The target is an acyl carrier protein from Okeania: MNEQRTEQYYELIDKLVKCPNGKEPDVLDENIELVDAGFVSVLMQVGQAQIHHGNQDGAKFLFHLARELAKQLGLYPDPEAATTPAH

The starting antibody Fv, with its heavy (HC) and light (LC) chains each numbered sequentially: VH: QVQLVESGGGVVQPGRSLRLSCAASGFTFSKAIMHWVRQAPGKGLEWVAVIIDVLDYEYSVDSVKGRFTISRDNSKNTLFLQMNSLRAEDTAVYYCAKFPLVNISSDDDFVWGQGTTVTVSS VL: QSVLTQPPSVSAAPGQKVTISCSGSSSIMEVLGISWYQQLPGTAPKLLIYDNNKRASGIPDRFSGSKSGTSTTLGITGLQTGDEADYYCGTNDFAYLRRVFGGGTKLTVL

The two are predicted to dock like this:
Amino acid sequence: MNEQRTEQYYELIDKLVKCPNGKEPDVLDENIELVDAGFVSVLMQVGQAQIHHGNQDGAKFLFHLARELAKQLGLYPDPEAATTPAH
Amino acid sequence: QVQLVESGGGVVQPGRSLRLSCAASGFTFSKAIMHWVRQAPGKGLEWVAVIIDVLDYEYSVDSVKGRFTISRDNSKNTLFLQMNSLRAEDTAVYYCAKFPLVNISSDDDFVWGQGTTVTVSS
Amino acid sequence: QSVLTQPPSVSAAPGQKVTISCSGSSSIMEVLGISWYQQLPGTAPKLLIYDNNKRASGIPDRFSGSKSGTSTTLGITGLQTGDEADYYCGTNDFAYLRRVFGGGTKLTVL
């Protein structure tokens, strides 16, 4: 992962942390090109740093987001999700 | 210096219980992600359970669910594994371990204890 | 049966080079880095490599890690009889916040 891409990931995280509650999907849609496995990895890294600094709420938010995005990206081994028909 | 020391292993009959302890020192225990990992004789490493206090999270391998409980006492810097309804296949060396969620930290975030042996036989 | 796949054994003569591969699913391999452990007979595992290619303190530079796509490798050059051990790869499965290990590779130095 290159330095410029990593900086873009950090900027997106900052937007998500600062946006009004409930606006996270809009922020993600505006930045959909960054929403990939690399972004999930950076979310986990920042979340772990929040654990180290004792920021429980920040850590829980970042891990929740990472796991939800990983599910949407199909990174989970979830056979039921893979077989569910789209609406 | 970061150190993990297990105790409480022994020889027990099937169906009995044991409680393993792991004394931790040299790091902030309450913020650490703690694991139990076991190794049956002649076999590979098998992850058993994790506890993450900051996330209120505990999880264990399916083969021990409902029988083993991971817990910790942060005031005593001690990790526990309560093992109930023991079976012959639970025979193993049990390691206490500290691991990060991601492997980007320094190498001192990876710590293994020396192991304690549990033998389940009739 | 291991979530991370390793060859069960490798062997080489003293002074030679060997590599040990580790591969797994995308949910495990693409998001988080791989660590490597050495287990000498009768001892606890010891960290060799973390974050795919970072050498732990005190580990000689003849031990190396690399990543190629969804697979990682441990390389050992200048083999010594003291390198005869079991080698494991490991990482976190972020879906369940659990640790996963490869099945292990027995290295024999002939």

All structures and binding effects described here come from computation rather than measurement.

## HC position 31

What does HC Lys31Gly do in CDR-H1?

Result: Predicted binding is about the same, and the starting design remains the template. Lysine only grazes target Ile51, His52 and Gly54, and glycine still brushes Ile51, suggesting that this side chain contributes little.

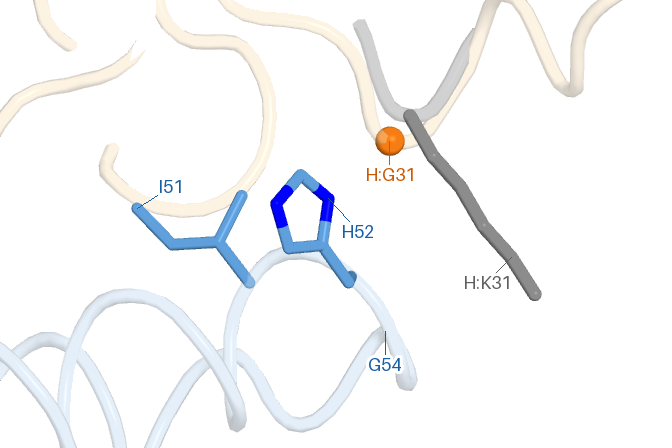
HC Lys31Gly, with the old side chain in gray, the new residue in orange and target Ile51, His52 and Gly54 in blue. Here and below, any dashes link polar atoms that lie close in one sampled model; the text follows the consensus of the predictions, so the two can differ.

## HC position 104

How does HC Ile104Gly fare in CDR-H3?

Result: The modelled interface improves, and this variant becomes the template. Packing against target Gln45 disappears, but the pose shifts and the HC Asn103 backbone gains a hydrogen bond to target Gln48. Glycine may let the loop settle more favorably.

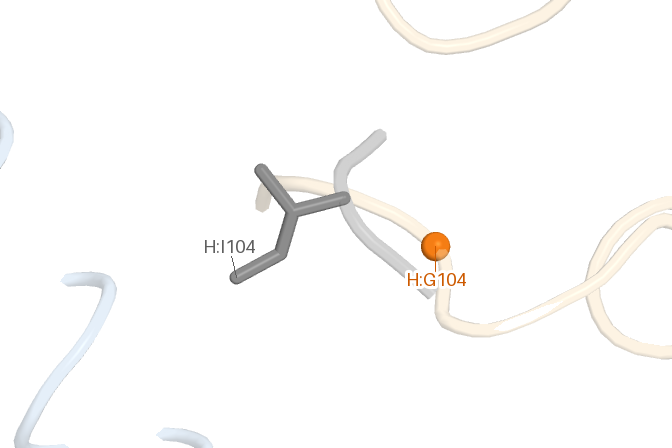
HC Ile104Gly, with the old binder superimposed on the new pose.

## HC 101, LC 28 and 93

What happens with HC Leu101Phe + LC Ile28Leu + LC Asp93Arg?

Result: The predicted loss is large, so the template stays. The original residues meet target Gln48 and Phe63, Leu75, and, faintly, Tyr76, respectively. The variant cannot be placed reliably, leaving its contacts and the responsible substitution unknown.

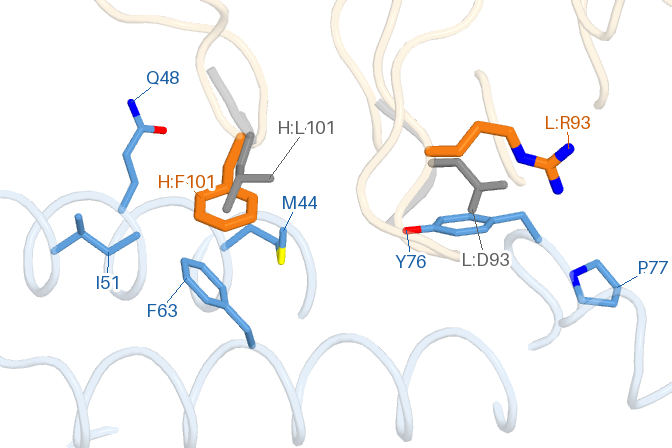
HC Leu101Phe + LC Asp93Arg with target Met44, Gln48, Ile51, Phe63, Tyr76 and Pro77.

## HC 54 and 102

What comes of HC Val54Leu + HC Val102Thr?

Result: The variant is predicted to bind far worse and is dropped. In the template, HC Val54 rests against target Ile51 and Gln56, and HC Val102 against target Met44, Gln45 and Gln48. Extra bulk or polarity could disturb these fits, but no dependable pose is available to tell.

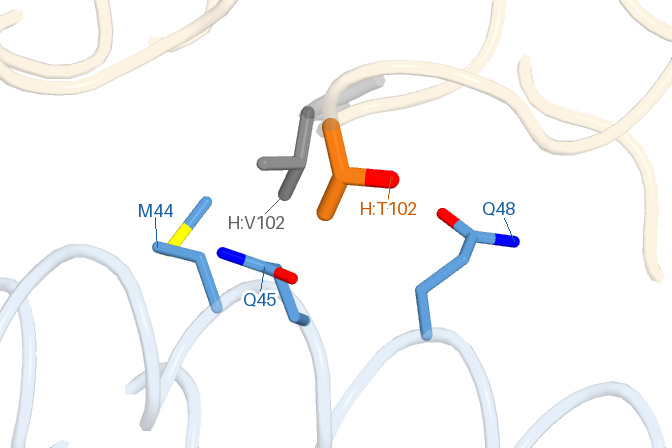
HC Val102Thr with target Met44, Gln45 and Gln48.

## HC 58 and 107, LC 33

How about HC Glu58Lys + HC Asp107Glu + LC Gly33Tyr?

Result: This is a predicted gain, and all three are carried forward. Neither HC position holds a target contact before or after, while LC Tyr33 just reaches target Gln45. The pose shifts: HC Asn103 adds a hydrogen bond to target Gln48, and LC Ile28 and Phe94 pick up target Ala37 and Ser41, respectively, although HC Val54 loses its bond to target Gln56. The benefit may be indirect.

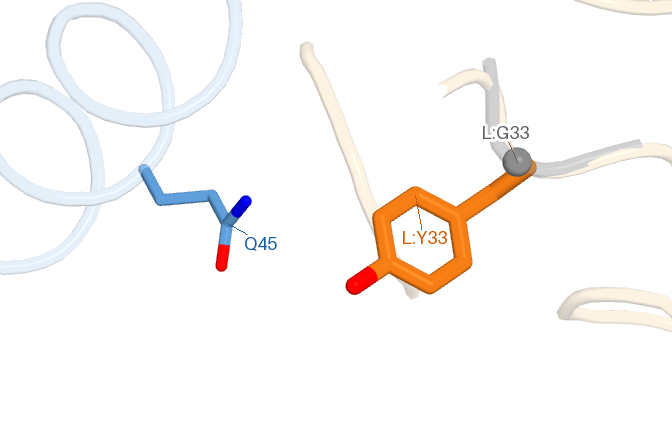
LC Gly33Tyr with target Gln45.

## HC position 59

What is the effect of HC Tyr59Lys in CDR-H2?

Result: The modelled interface deteriorates, so tyrosine stays. Lysine gives up a light touch on target Pro79, and LC Leu97 loses target Met44. New contacts between LC Tyr33 and target Gln45 apparently do not compensate.

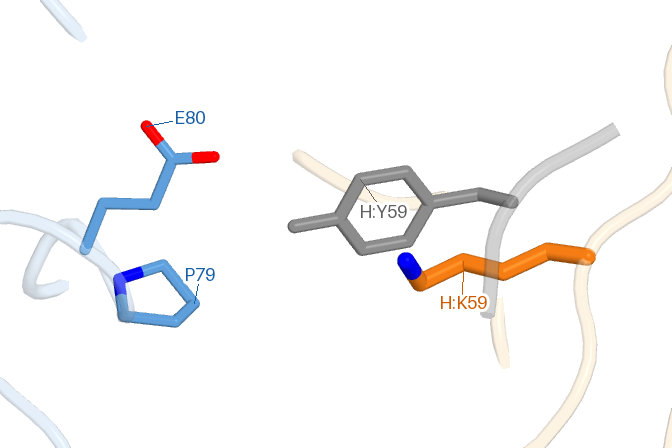
HC Tyr59Lys with target Pro79 and Glu80.

## HC 101 and 110

What does HC Leu101Tyr + HC Phe110Tyr do in CDR-H3?

Result: The pair is predicted to be helpful and enters the template. HC Tyr101 keeps leucine's contact with target Phe63 and trades a backbone hydrogen bond to Gln48 for packing against Gln48 and Ile51. Its broad ring may outweigh lost polar links to target Lys60 and Arg67. HC 110 has no stable target contact in either form, but could contribute indirectly.

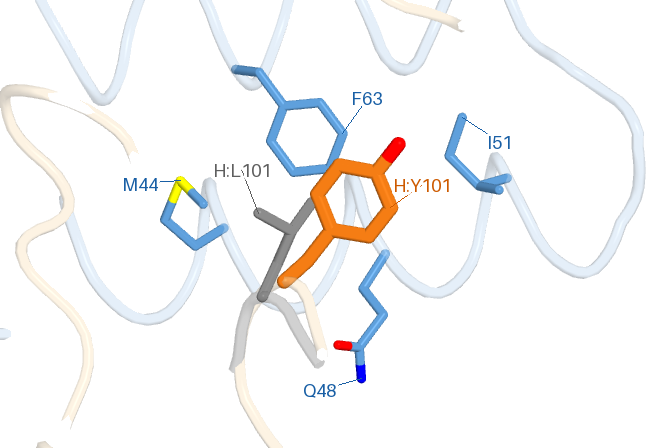
HC Leu101Tyr with target Met44, Gln48, Ile51 and Phe63.

## LC position 94

How does LC Phe94Val fare in CDR-L3?

Result: It is predicted to bind worse and is set aside. Valine retains target Val40 and Met44 and adds Ala66, but loses Ser41 and both the packing and the backbone hydrogen bond with Tyr76. It seems too short to span the target's helix and loop.

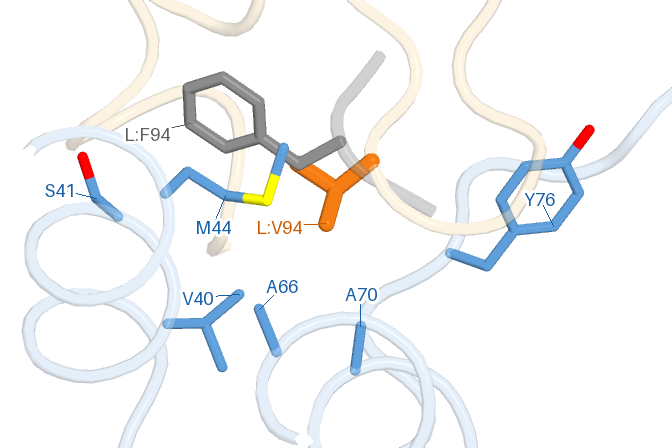
LC Phe94Val with target Val40, Ser41, Met44, Ala66, Ala70 and Tyr76.

## HC 101, LC 28 and 93 revisited

What follows from HC Tyr101Leu + LC Ile28Val + LC Asp93Asn?

Result: A predicted loss leaves the template unchanged. HC Leu101 keeps target Phe63 but loses Gln48 and Ile51, LC Val28 no longer reaches target Ala37, and LC 93 still meets target Tyr76. Reduced packing is a plausible cause, though no substitution is isolated.

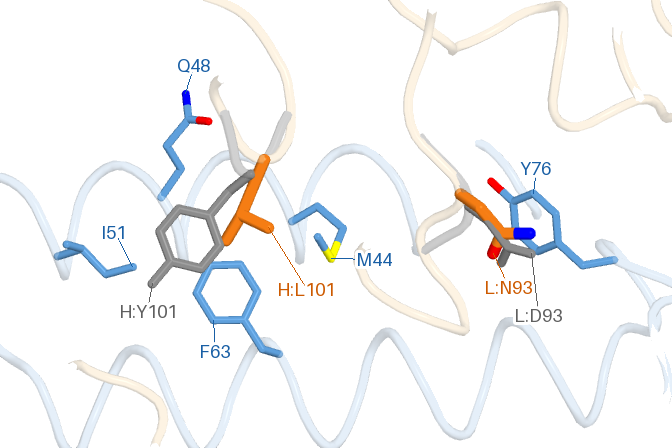
HC Tyr101Leu + LC Asp93Asn with target Met44, Gln48, Ile51, Phe63 and Tyr76.

## LC position 94 revisited

What does LC Phe94Tyr change?

Result: The variant is predicted to bind better and becomes the template. Tyrosine preserves the ring's contacts with target Val40, Met44 and Tyr76 and the backbone hydrogen bond to Tyr76, while Ser41 drops away. These contacts do not explain the hydroxyl's advantage.

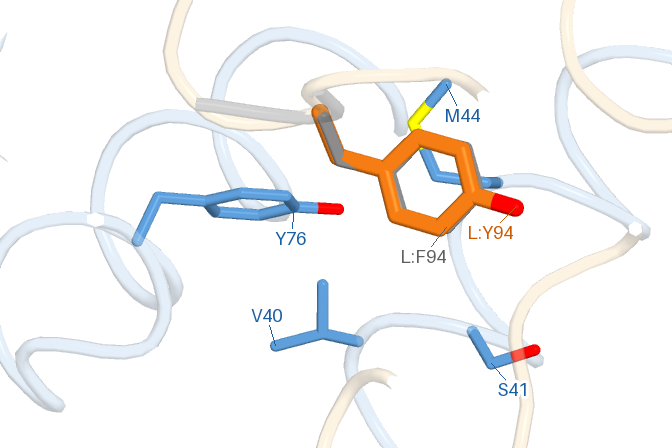
LC Phe94Tyr with target Val40, Ser41, Met44 and Tyr76.

## HC position 57

What happens with HC Tyr57Glu in CDR-H2?

Result: The substitution is predicted to be harmful and is not kept. A salt bridge replaces tyrosine's packing against target Arg67, and LC Leu97 loses target Met44. The charge pair may not repay the lost packing and the cost of shedding water.

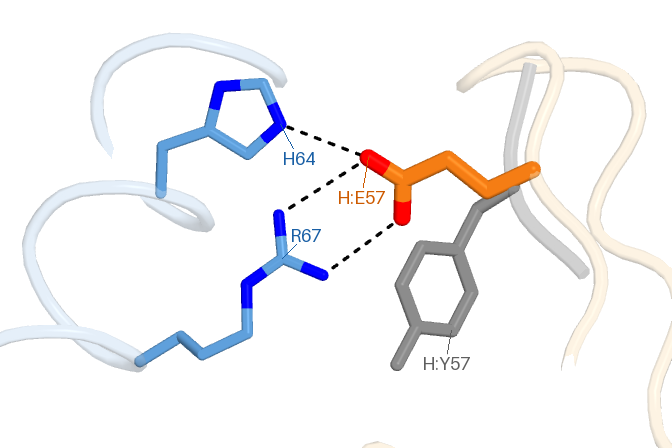
HC Tyr57Glu with target His64 and Arg67.

## HC position 102

How does HC Val102Ile fare?

Result: The modelled interface deteriorates, and valine stays. Both residues lie against target Met44, Gln45 and Gln48 and form a backbone hydrogen bond to Gln48. The extra carbon may crowd the site, but the contacts show no clear cause.

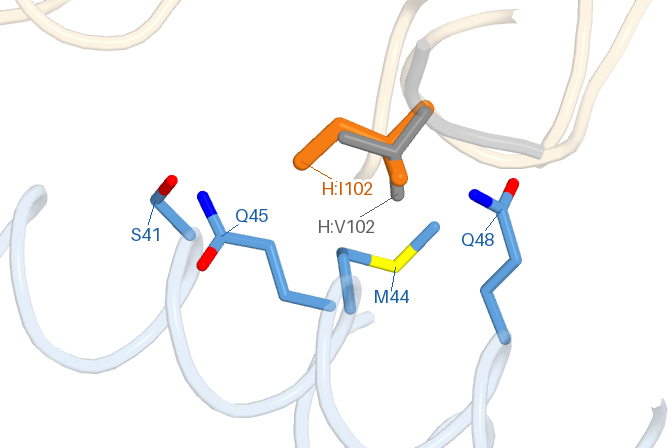
HC Val102Ile with target Ser41, Met44, Gln45 and Gln48.

## LC position 32

What does LC Leu32Pro do in CDR-L1?

Result: Predicted binding worsens, so leucine is retained. Its faint contact with target Tyr76 vanishes, and that tyrosine also loses packing from LC Val3 and a backbone hydrogen bond from LC Tyr94. Proline's rigid backbone may reshape the surrounding loops.

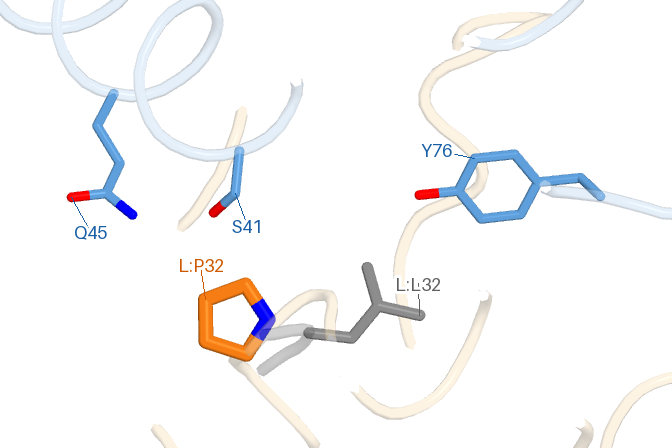
LC Leu32Pro with target Ser41, Gln45 and Tyr76.

## LC 28 and 92

What comes of LC Ile28Leu + LC Asn92Asp?

Result: The pair brings a predicted loss and is discarded. LC Leu28 keeps target Leu75 but loses Ala37 and Tyr76, and LC Asp92 lacks asparagine's backbone hydrogen bond to Tyr76. In the shifted pose LC Tyr94 also leaves target Tyr76, suggesting a looser hold on that loop.

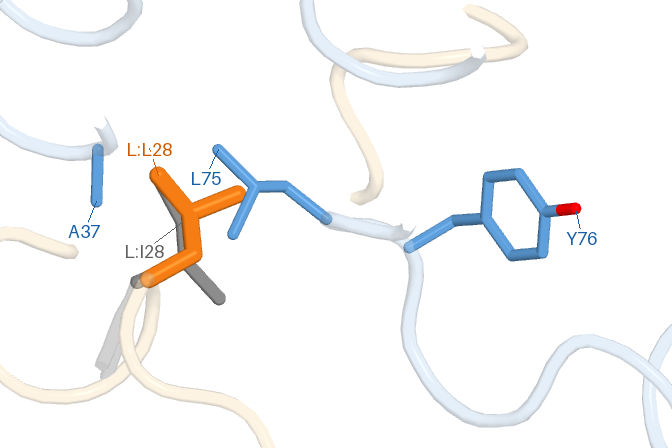
LC Ile28Leu with target Ala37, Leu75 and Tyr76.

## HC 101 and 102, LC 95

How about HC Tyr101Arg + HC Val102His + LC Ala95Glu?

Result: The variant is predicted to bind far worse, and the template stands. The original HC pair covers target Met44, Gln45, Gln48, Ile51 and Phe63, while LC Ala95 meets target Ala70. Charged or polar groups may suit the nonpolar parts poorly, but the new pose is too uncertain to interpret.

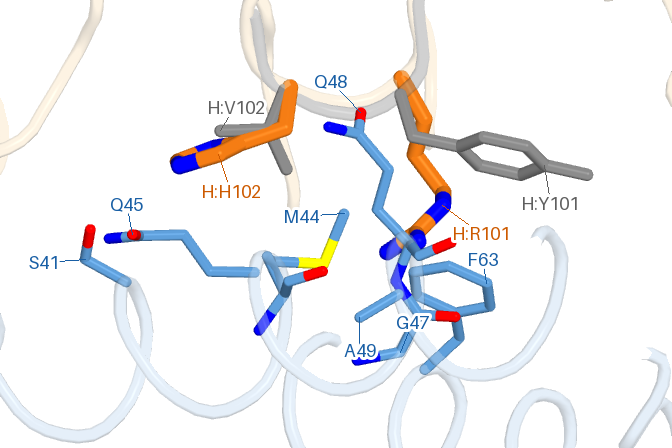
HC Tyr101Arg + HC Val102His, overlaid on the template's pose, with target residues including Met44, Gln45, Gln48 and Phe63.

## LC 33 and 98

What is the effect of LC Tyr33Pro + LC Arg98Phe?

Result: The modelled interface deteriorates sharply, and neither is kept. LC 33 loses its slight contact with target Gln45, and LC 98 its packing against target Pro79. Target Gln48 also loses packing from HC Val102 and a hydrogen bond from HC Asn103, so the disturbance appears to reach both chains.

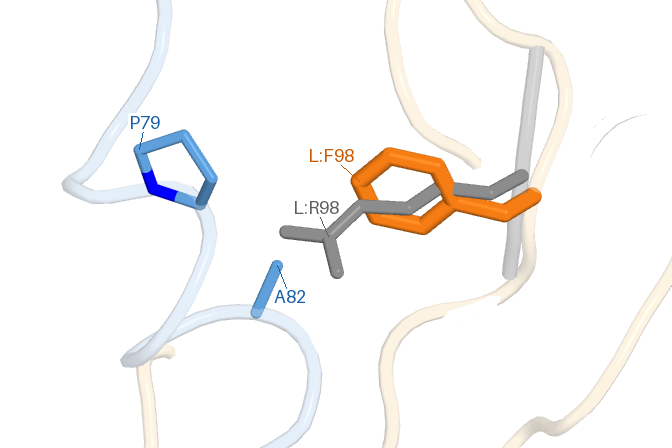
LC Arg98Phe with target Pro79 and Ala82.

## LC position 92

What does LC Asn92Val do in CDR-L3?

Result: It is predicted to be harmful, so asparagine stays. The backbone hydrogen bond to target Tyr76 survives, and the contacts leave the loss unexplained.

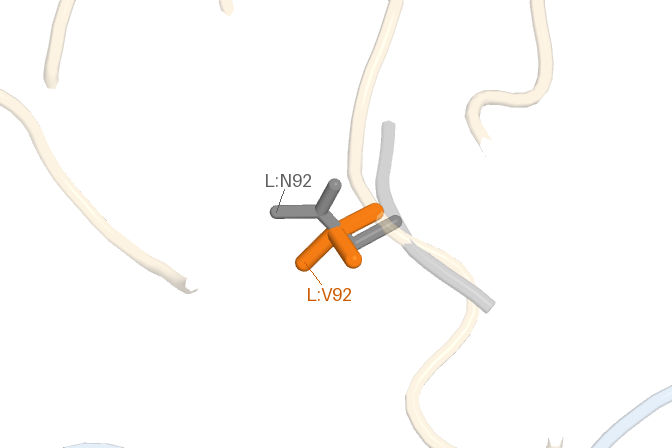
A close view of LC Asn92Val.

## LC position 97

How does LC Leu97Glu fare in CDR-L3?

Result: It is predicted to be harmless but no better, and the template is unchanged. Glutamate gives up leucine's contact with target Met44, stays against Arg67 and adds a salt bridge to it. The effects may roughly cancel.

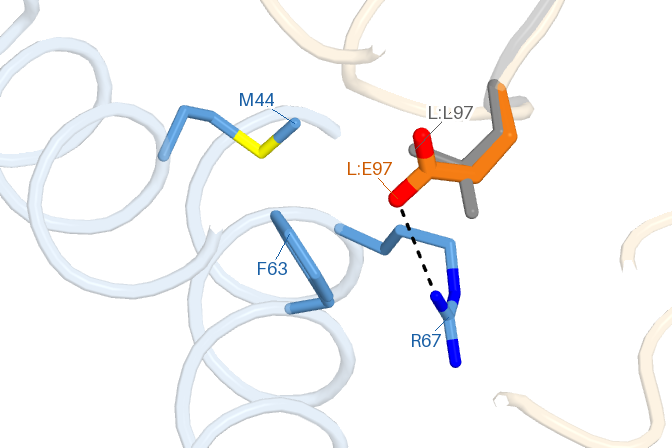
LC Leu97Glu with target Met44, Phe63 and Arg67.

## The resulting design

The best design carries HC Glu58Lys + HC Leu101Tyr + HC Ile104Gly + HC Asp107Glu + HC Phe110Tyr + LC Gly33Tyr + LC Phe94Tyr. It is predicted to bind far better than the start, with a confidently modelled interface.

Its sequence: VH: QVQLVESGGGVVQPGRSLRLSCAASGFTFSKAIMHWVRQAPGKGLEWVAVIIDVLDYKYSVDSVKGRFTISRDNSKNTLFLQMNSLRAEDTAVYYCAKFPYVNGSSEDDYVWGQGTTVTVSS VL: QSVLTQPPSVSAAPGQKVTISCSGSSSIMEVLYISWYQQLPGTAPKLLIYDNNKRASGIPDRFSGSKSGTSTTLGITGLQTGDEADYYCGTNDYAYLRRVFGGGTKLTVL

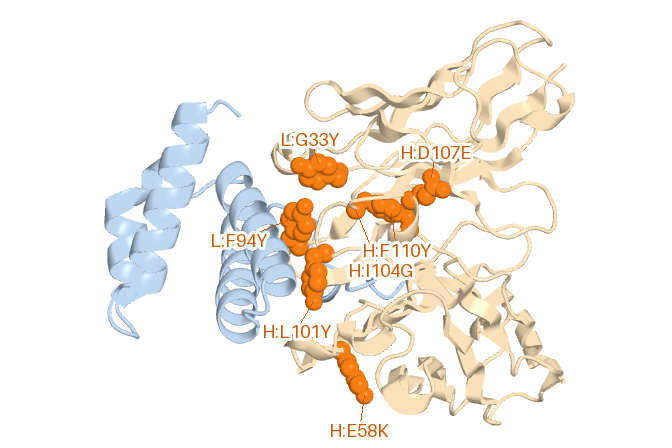
The whole final complex, with the target in pale blue, the binder in pale orange and side chains that differ from the start as orange spheres.

## What does this target want from a binder?

On the target's helices, the predictions favor close packing by CDR-H3. Tyrosine at HC 101, adopted as part of a pair, covers target Gln48, Ile51 and Phe63. At HC 102, valine is preferred to isoleucine against target Met44, Gln45 and Gln48. HC Asn103 hydrogen-bonds to target Gln48, perhaps helped by glycine at HC 104.

Around target Leu75 and Tyr76, they favor an aromatic ring at LC 94, preferably tyrosine, that also reaches target Val40 and Met44. They support keeping LC Leu32 and Asn92 and, less certainly, LC Ile28, which is only changed in combinations.

The predictions disfavor shrinking LC 94, placing proline at LC 32 and possibly 33, and replacing HC Tyr57 with glutamate or HC Tyr59 with lysine. Neither substitution that trades packing for a salt bridge to target Arg67 yields a predicted gain.